# Mutating a nanobody against a 4'-phosphopantetheinyl transferase

The nanobody covered a hydrophobic, largely helical patch bordered by charged side chains and loops. This surface belongs to a 4'-phosphopantetheinyl transferase superfamily protein from Eubacteriales. All structures and binding outcomes here were computed, not measured.

Target: MISQEIEHLIELNMESLKNYIDLNYALVDMGKIHEKLQISDSQYLSLLSEREVEYLEEFKIYKKKLQWLCGRYAVKKALFKYKIFKKSIVDLNSVDVLKGADSAPYIHQYPNINVSITHSFPYCIGVVSENNIGVDVEKIFKVENSLINFFFSDREKSILSKGTTLHERNVQAIKYWTRKEAISKFLRLGMNMDFKKLDTVDDELQIGDYKIKLFSFVYKDCCLSLALPCSESFK

Starting nanobody: QVQLVESGGGLVQPRGSLRLSCAASGFTADVLLLSWYRQAPGKEREMVSTIRTESGGTNYSDSVKGRFTISRDNAKNTVYLHMNSLKPEDTAVYYCNALSDEESPWGQGTQVTVSS

Predicted complex (target, then binder):
């Protein structure tokens, strides 16, 4: 279950991003969906299209099924709030949120709308926009030195090695991790990045032809990061 | 809970190739990474290659970059390590690991030996 305080803070921060760029989002509590599925199993499964159910049935593990369902639900909620979808007459199961060849999510019926999905139990977030976007949320946990040495830039490692508490180090490491994952999702198309060479200390960076702005929010038990375009046109 | 079983190790000639497999089973927490590690005799265990479960993004240690390829088959719930251009210094027990916020299980390992 997501705490009411953290849920409210996430929603405040995500709403503020609508002032920066045209996007919409939905936060889904996977813990609440899980509990409702234990009581009544058909209500949420009816939200899925036939093609989405085919994917669901291929998963062998319940937690992966829950992630698939909640991710599709989050995108559909975000989409139906996004500027062209205000009507209740469109069934959610008529929209296909699928995976492409690059494993990135897409909406079959609306190919010009970009999608990013992230989950870290109980958090599930879907974001939609006509702009490029990436989102990542991760629960805060102990980050081992092997992961830091393997994935983080020299500048990131230098900051992590300062005399801070173990908890503060883990928070900062997870924050950098979510920034790298958000960038990876923003770029989408088969871009294999060497995370060790990707420096995410600054909030603005250039990768190829893309100028990217990073937004990061730290909550009591998780970090949330977004990668969005850097452009004067959105001001 | 994830249980991991490695296979595909063996004895191979220098410049040879092997494919390691890691079959995952059981209940899974939110797994962030699936990784291959190796431990050579008298050395510490080192990370070799990783794949991010959500995005499919891959990373490699400098010692194997360009020679090893990690891949994943979601339908079989299996992770592979394709090892090409093998060298005697690649001789090690290879382990697969699943990183999550709840548990990070290891497989039992599979021996790779590159003959001189």
């Amino acid at each position: 279950m997501i705490s009411q305080e953290i849920e409210h803070l996430i929603e405040l921060n995500m709403e503020s991003l609508k002032n920066y760029i045209d996007l919409n989002y939905a936060l889904v509590d996977m813990g609440k969906i899980h509990e409702k599925l234990q009581i009544s199993d058909s209500q949420y499964l009816s939200l899925l299209s036939e093609r989405e159910v085919e994917y669901l049935e291929e998963f062998k593990i319940y937690k992966k099924k829950l992630q698939w369902l909640c991710g599709r639900y989050a995108v559909k909620k975000a989409l139906f709030k996004y500027k062209i979808f205000k009507k209740s007459i469109v069934d959610l199961n008529s929209v296909d949120v699928l995976k492409g060849a690059d494993s990135a999510p897409y909406i079959h019926q609306y190919p010009n709308i970009n999608v990013s999905i992230t989950h870290s139990f109980p958090y599930c977030i879907g974001v939609v926009s006509e702009n490029n976007i990436g989102v990542d949320v991760e629960k805060i946990f102990k980050v081992e030195n092997s992961l830091i040495n393997f994935f983080f830039s020299d500048r990131e490692k230098s900051i992590l090695s300062k005399g801070t508490t173990l908890h503060e180090r883990n928070v900062q490491a997870i924050k950098y991790w979510t920034r790298k994952e958000a960038i990876s999702k923003f770029l989408r198309l088969g871009m294999n990045m060497d995370f060790k060479k990707l420096d995410t200390v600054d909030d603005e960076l250039q990768i190829g032809d893309y100028k990217i702005k990073l937004f990061s929010f730290v909550y009591k038990d998780c970090c949330l990061s977004l990668a969005l375009p850097c452009s004067e046109s959105f001001k | 809970q994830v249980q991991l079983v490695e296979s595909g190790g063996g004895l191979v000639q220098p410049r040879g190739s092997l494919r390691l497999s890691c079959a995952a089973s059981g209940f899974t927490a939110d797994v962030l990474l699936l990784s291959w590690y190796r431990q050579a005799p008298g050395k510490e265990r080192e990370m070799v290659s990783t794949i991010r479960t959500e995005s499919g993004g891959t990373n490699y240690s400098d010692s194997v970059k360009g020679r090893f390829t990690i891949s994943r088959d979601n339908a079989k719930n299996t992770v592979y390590l394709h090892m090409n251009s093998l060298k005697p210094e690649d001789t090690a027990v290879y382990y697969c690991n699943a990183l999550s916020d709840e548990e990070s299980p290891w497989g039992q390992g599979t021996q790779v030996t590159v003959s001189s």

Numbering is sequential along each chain, not by an antibody scheme. Each candidate carried nanobody mutations made on the incumbent, the best design so far.

## Thr28→Leu and Thr58→Ile

With Thr28→Leu and Thr58→Ile, the candidate was predicted to bind about as tightly as the starting design. In CDR1, Thr28 had rested against target Ile61; leucine only grazed it, while nanobody Phe27 took up the contact. In CDR2, Ile58 brushed target Met191, where threonine had no steady partner. Neither mutation was kept.

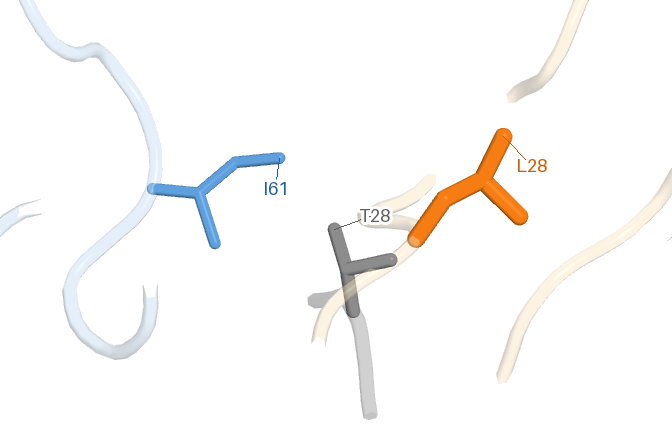
Thr28→Leu beside target Ile61, with the old side chain gray, the new one orange and target residues blue. Throughout, dashed lines are the polar contacts of just the one model drawn; some don't hold up in repeat predictions, and the text doesn't count them.

## Arg52→Asn and Glu54→Gln

Predicted affinity fell sharply with Arg52→Asn and Glu54→Gln. In CDR2, Arg52 had lain against target Trp177, and Glu54 had formed a salt bridge with target Lys185. The candidate could not be placed reliably. Removing both charges was a plausible cause, though their effects were not separable here.

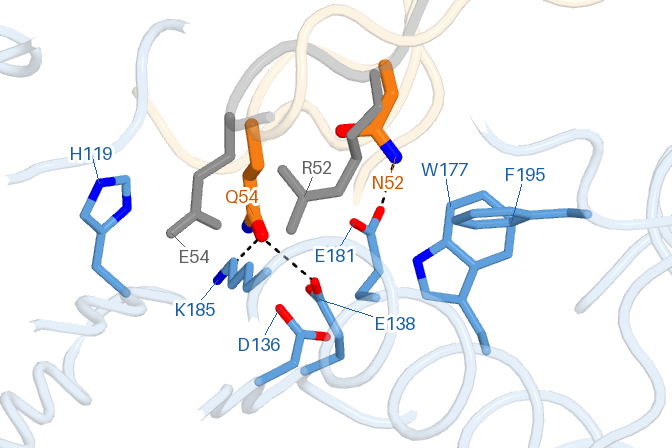
Arg52→Asn and Glu54→Gln near target Trp177, Glu181 and Lys185.

## Asp30→Tyr, Glu54→Asp and Glu102→Phe

Under Asp30→Tyr, Glu54→Asp and Glu102→Phe, modelled binding was far worse. Asp30 in CDR1 had hydrogen-bonded to target Gln67 and the Phe121 backbone, whereas Glu102 in CDR3 had no steady contact. Tyrosine may have crowded the site, or the shorter Asp54 may have fallen short of target Lys185, but no dependable pose emerged to settle it.

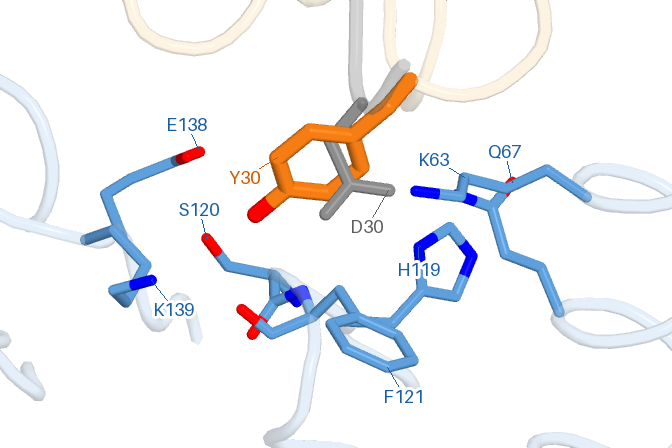
Asp30→Tyr, laid onto the incumbent's pose, near target Gln67, Ser120 and Phe121.

## Leu33→Tyr and Asn59→Leu

The computed call for Leu33→Tyr with Asn59→Leu was a loss. Leu33 in CDR1 had nestled among target Leu147, Phe151 and Trp177, and Asn59 in CDR2 against target Phe150 and Phe151. The candidate's placement was uncertain. A bulky, hydroxyl-bearing ring may have suited the hydrophobic site poorly, but Leu59 could also have contributed.

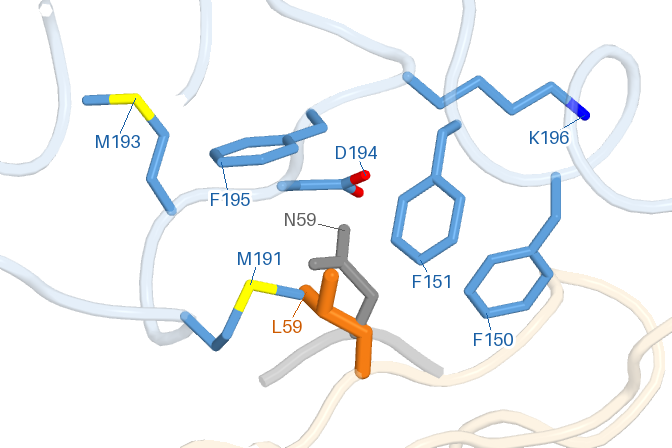
Asn59→Leu near target Phe150, Phe151 and Phe195.

## Thr28→Trp and Leu32→Tyr

The Thr28→Trp, Leu32→Tyr candidate was predicted to bind more weakly than the incumbent. Trp28 kept target Ile61 and reached Lys64. Tyr32 in CDR1 retained leucine's contacts with target Glu138 and Phe141 but lost Trp177, and nanobody Asp101 left Phe141. The larger rings perhaps disturbed the existing fit.

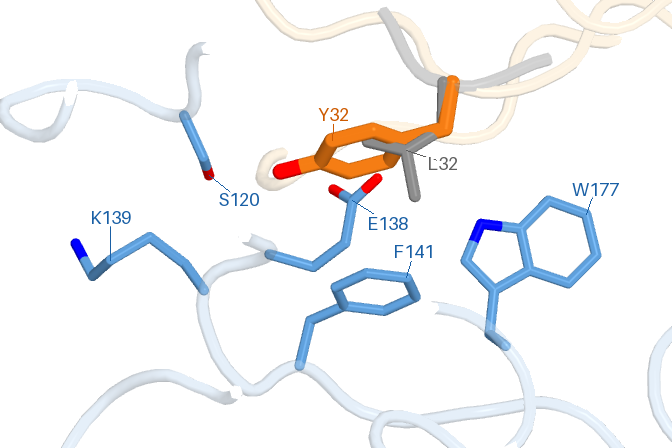
Leu32→Tyr near target Glu138, Phe141 and Trp177.

## Thr58→Asn and Asn59→Met

Expected affinity was roughly maintained with Thr58→Asn and Asn59→Met. The Asn58 backbone hydrogen-bonded to target Asn192, while Met59 kept target Phe150 and Phe151 and extended to Asp194 and Phe195. The extra contacts brought no evident benefit, and the incumbent stayed.

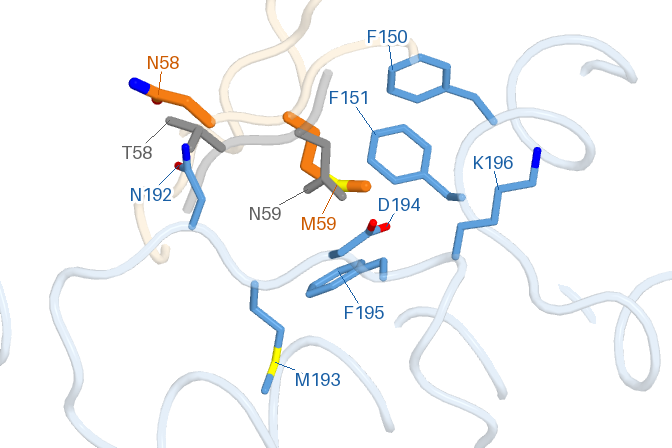
Thr58→Asn and Asn59→Met near target Phe150, Asn192 and Phe195.

## Arg52→Gln

Under Arg52→Gln alone, predicted binding was far worse. Arginine's contact with target Trp177 gave way to an unresolved binding mode. Glutamine is shorter and neutral, so the site probably needed arginine's reach, its charge or both: its flat cationic tip suits an aromatic ring with acids nearby.

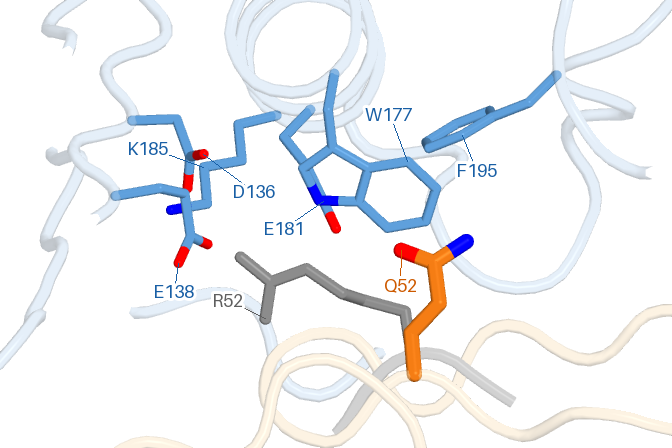
Arg52→Gln near target Glu138, Trp177 and Glu181.

## Asp101→Tyr

The prediction for Asp101→Tyr was essentially no change. This CDR3 position traded a salt bridge with target Lys139 for packing against the same lysine, and still touched target Phe141. The salt bridge appeared replaceable, but the mutation was not carried forward.

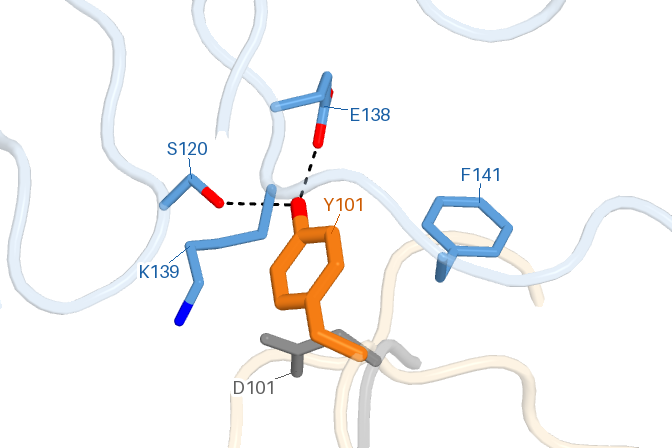
Asp101→Tyr beside target Lys139 and Phe141.

## Arg52→Tyr, Glu54→Met and Asp101→Tyr

Combining Arg52→Tyr, Glu54→Met and Asp101→Tyr gave much weaker modelled binding. No trustworthy pose was found. Since Tyr101 had been tolerated alone, suspicion fell on CDR2, where uncharged side chains replaced the partners of target Trp177 and Lys185.

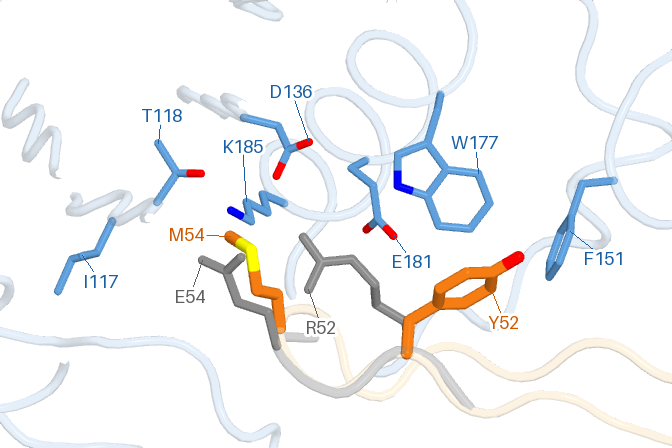
Arg52→Tyr and Glu54→Met, laid onto the incumbent's pose, near target Trp177, Glu181 and Lys185.

## Gly57→Asp and Ser104→Gln

Predicted affinity increased with Gly57→Asp and Ser104→Gln. Neither position had made steady contact before. Asp57 in CDR2 now met target Asn192 and hydrogen-bonded to the Met193 backbone, while Gln104 in CDR3 bonded to the backbone of target Lys142. Nanobody Thr58 also gained a backbone hydrogen bond to Asn192.

Anchoring these target loops may have outweighed a new closeness between nanobody Glu54 and the like-charged target Glu181. Both mutations entered the new incumbent.

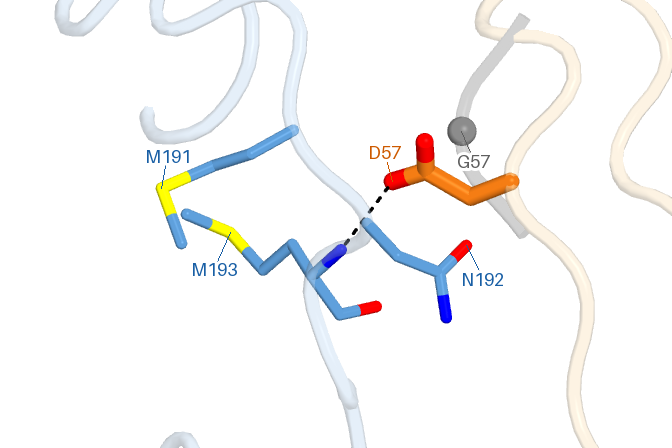
Gly57→Asp beside target Met191, Asn192 and Met193.

## Ala29→Phe, Leu32→Lys and Asp57→Gly

Under Ala29→Phe, Leu32→Lys and Asp57→Gly, computed binding was about the same. Phe29 in CDR1 only skimmed target Lys63, on which alanine had packed. Lys32 gave up target Phe141 but stayed against Glu138 and hydrogen-bonded to the His119 backbone. Reverting to Gly57 removed the hydrogen bonds to target Asn192 and Met193. Gains and losses may have cancelled, and the incumbent stood.

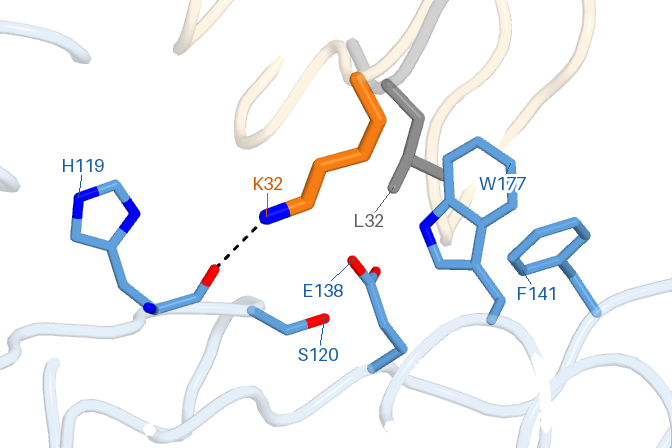
Leu32→Lys near target His119, Glu138 and Phe141.

## Leu32→Lys, Thr58→Ile and Leu99→Ile

The predicted call for Leu32→Lys, Thr58→Ile and Leu99→Ile was a gain. Lys32 again reached the target His119 backbone and now formed a salt bridge with Glu138, a pairing unavailable to leucine. Ile58 preserved the backbone bond to target Asn192, and Ile99 in CDR3 kept target Phe141 but lost Leu147.

In the framework, Met47 gained target Leu147 and Phe151, while Tyr37 lost its hydrogen bond to target Ser146. The charge pairing was an attractive explanation, but no candidate isolated it. All three mutations were carried forward.

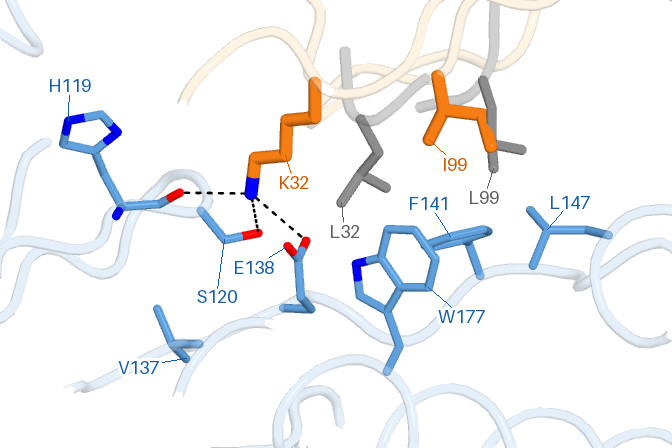
Leu32→Lys and Leu99→Ile near target His119, Glu138, Phe141 and Leu147.

## Thr50→Ser

The Thr50→Ser candidate was predicted to bind more tightly and became the incumbent. Threonine in CDR2 had pressed on target Phe150 and Phe151, whereas serine hardly reached them. Framework Ser61 gained Phe150, although framework Lys65 approached the like-charged target Lys197. Removing a methyl group may have let the surfaces settle, but the contacts did not clearly explain the gain.

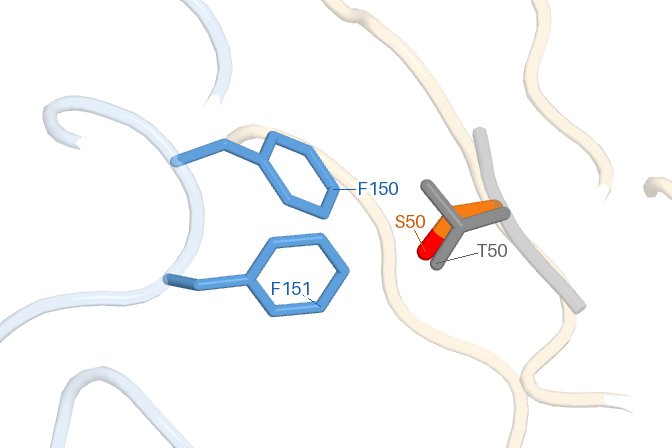
Thr50→Ser beside target Phe150 and Phe151.

## Leu33→Phe

Modelled affinity decreased steeply with Leu33→Phe. The ring kept leucine's contact with target Phe151 and added Trp177, yet nanobody Asp30, Met47 and Ser61 lost target Lys64, Leu147 and Phe150, respectively. The larger side chain probably wedged the surfaces apart, consistent with the earlier Tyr33 candidate. The incumbent was retained.

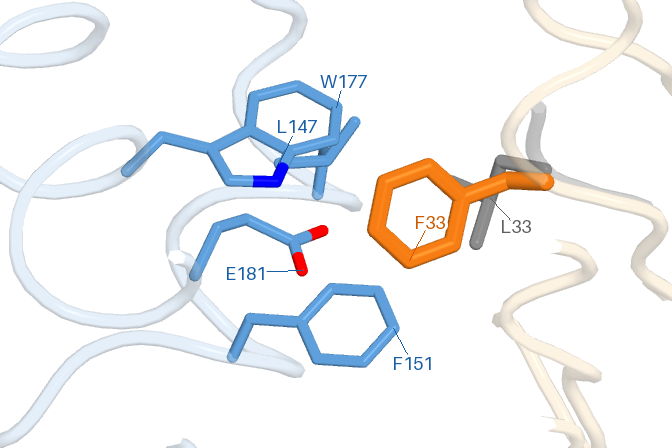
Leu33→Phe among target Leu147, Phe151 and Trp177.

## What this target wants from a binder

The best design carried Leu32→Lys, Thr50→Ser, Gly57→Asp, Thr58→Ile, Leu99→Ile and Ser104→Gln. It was predicted to bind far better than the start, with a confidently modelled interface.

Final nanobody: QVQLVESGGGLVQPRGSLRLSCAASGFTADVKLLSWYRQAPGKEREMVSSIRTESGDINYSDSVKGRFTISRDNAKNTVYLHMNSLKPEDTAVYYCNAISDEEQPWGQGTQVTVSS

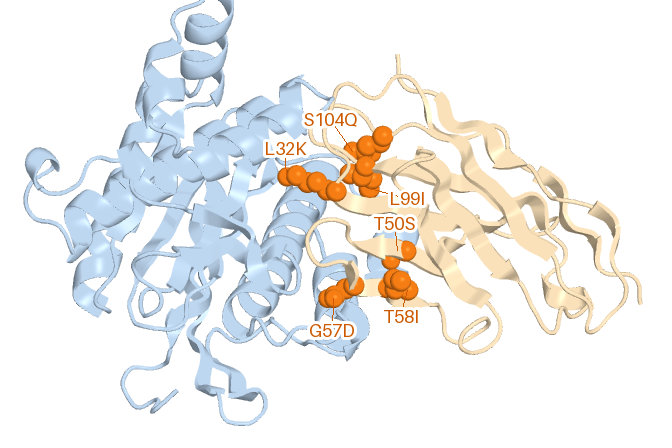
The whole final complex, target pale blue and nanobody pale orange, with side chains that differ from the start as orange spheres.

The predictions favored keeping nanobody Arg52, which in the final model lay against target Trp177 and Phe195 and formed a salt bridge with Glu181. They also supported Glu54 opposite target Lys185, though it was never mutated alone. Lys32 facing target Glu138 and His119, and Asp57 bonding to the target Met193 backbone, each arrived as part of a favorable combination.

Over target Leu147, Phe150 and Phe151, the predictions favored modest nanobody side chains: aliphatic Leu33, flexible Met47 and small Ser50. They argued against aromatic rings at position 33 and uncharged replacements for Arg52, and showed that added contacts alone did not reliably improve a design.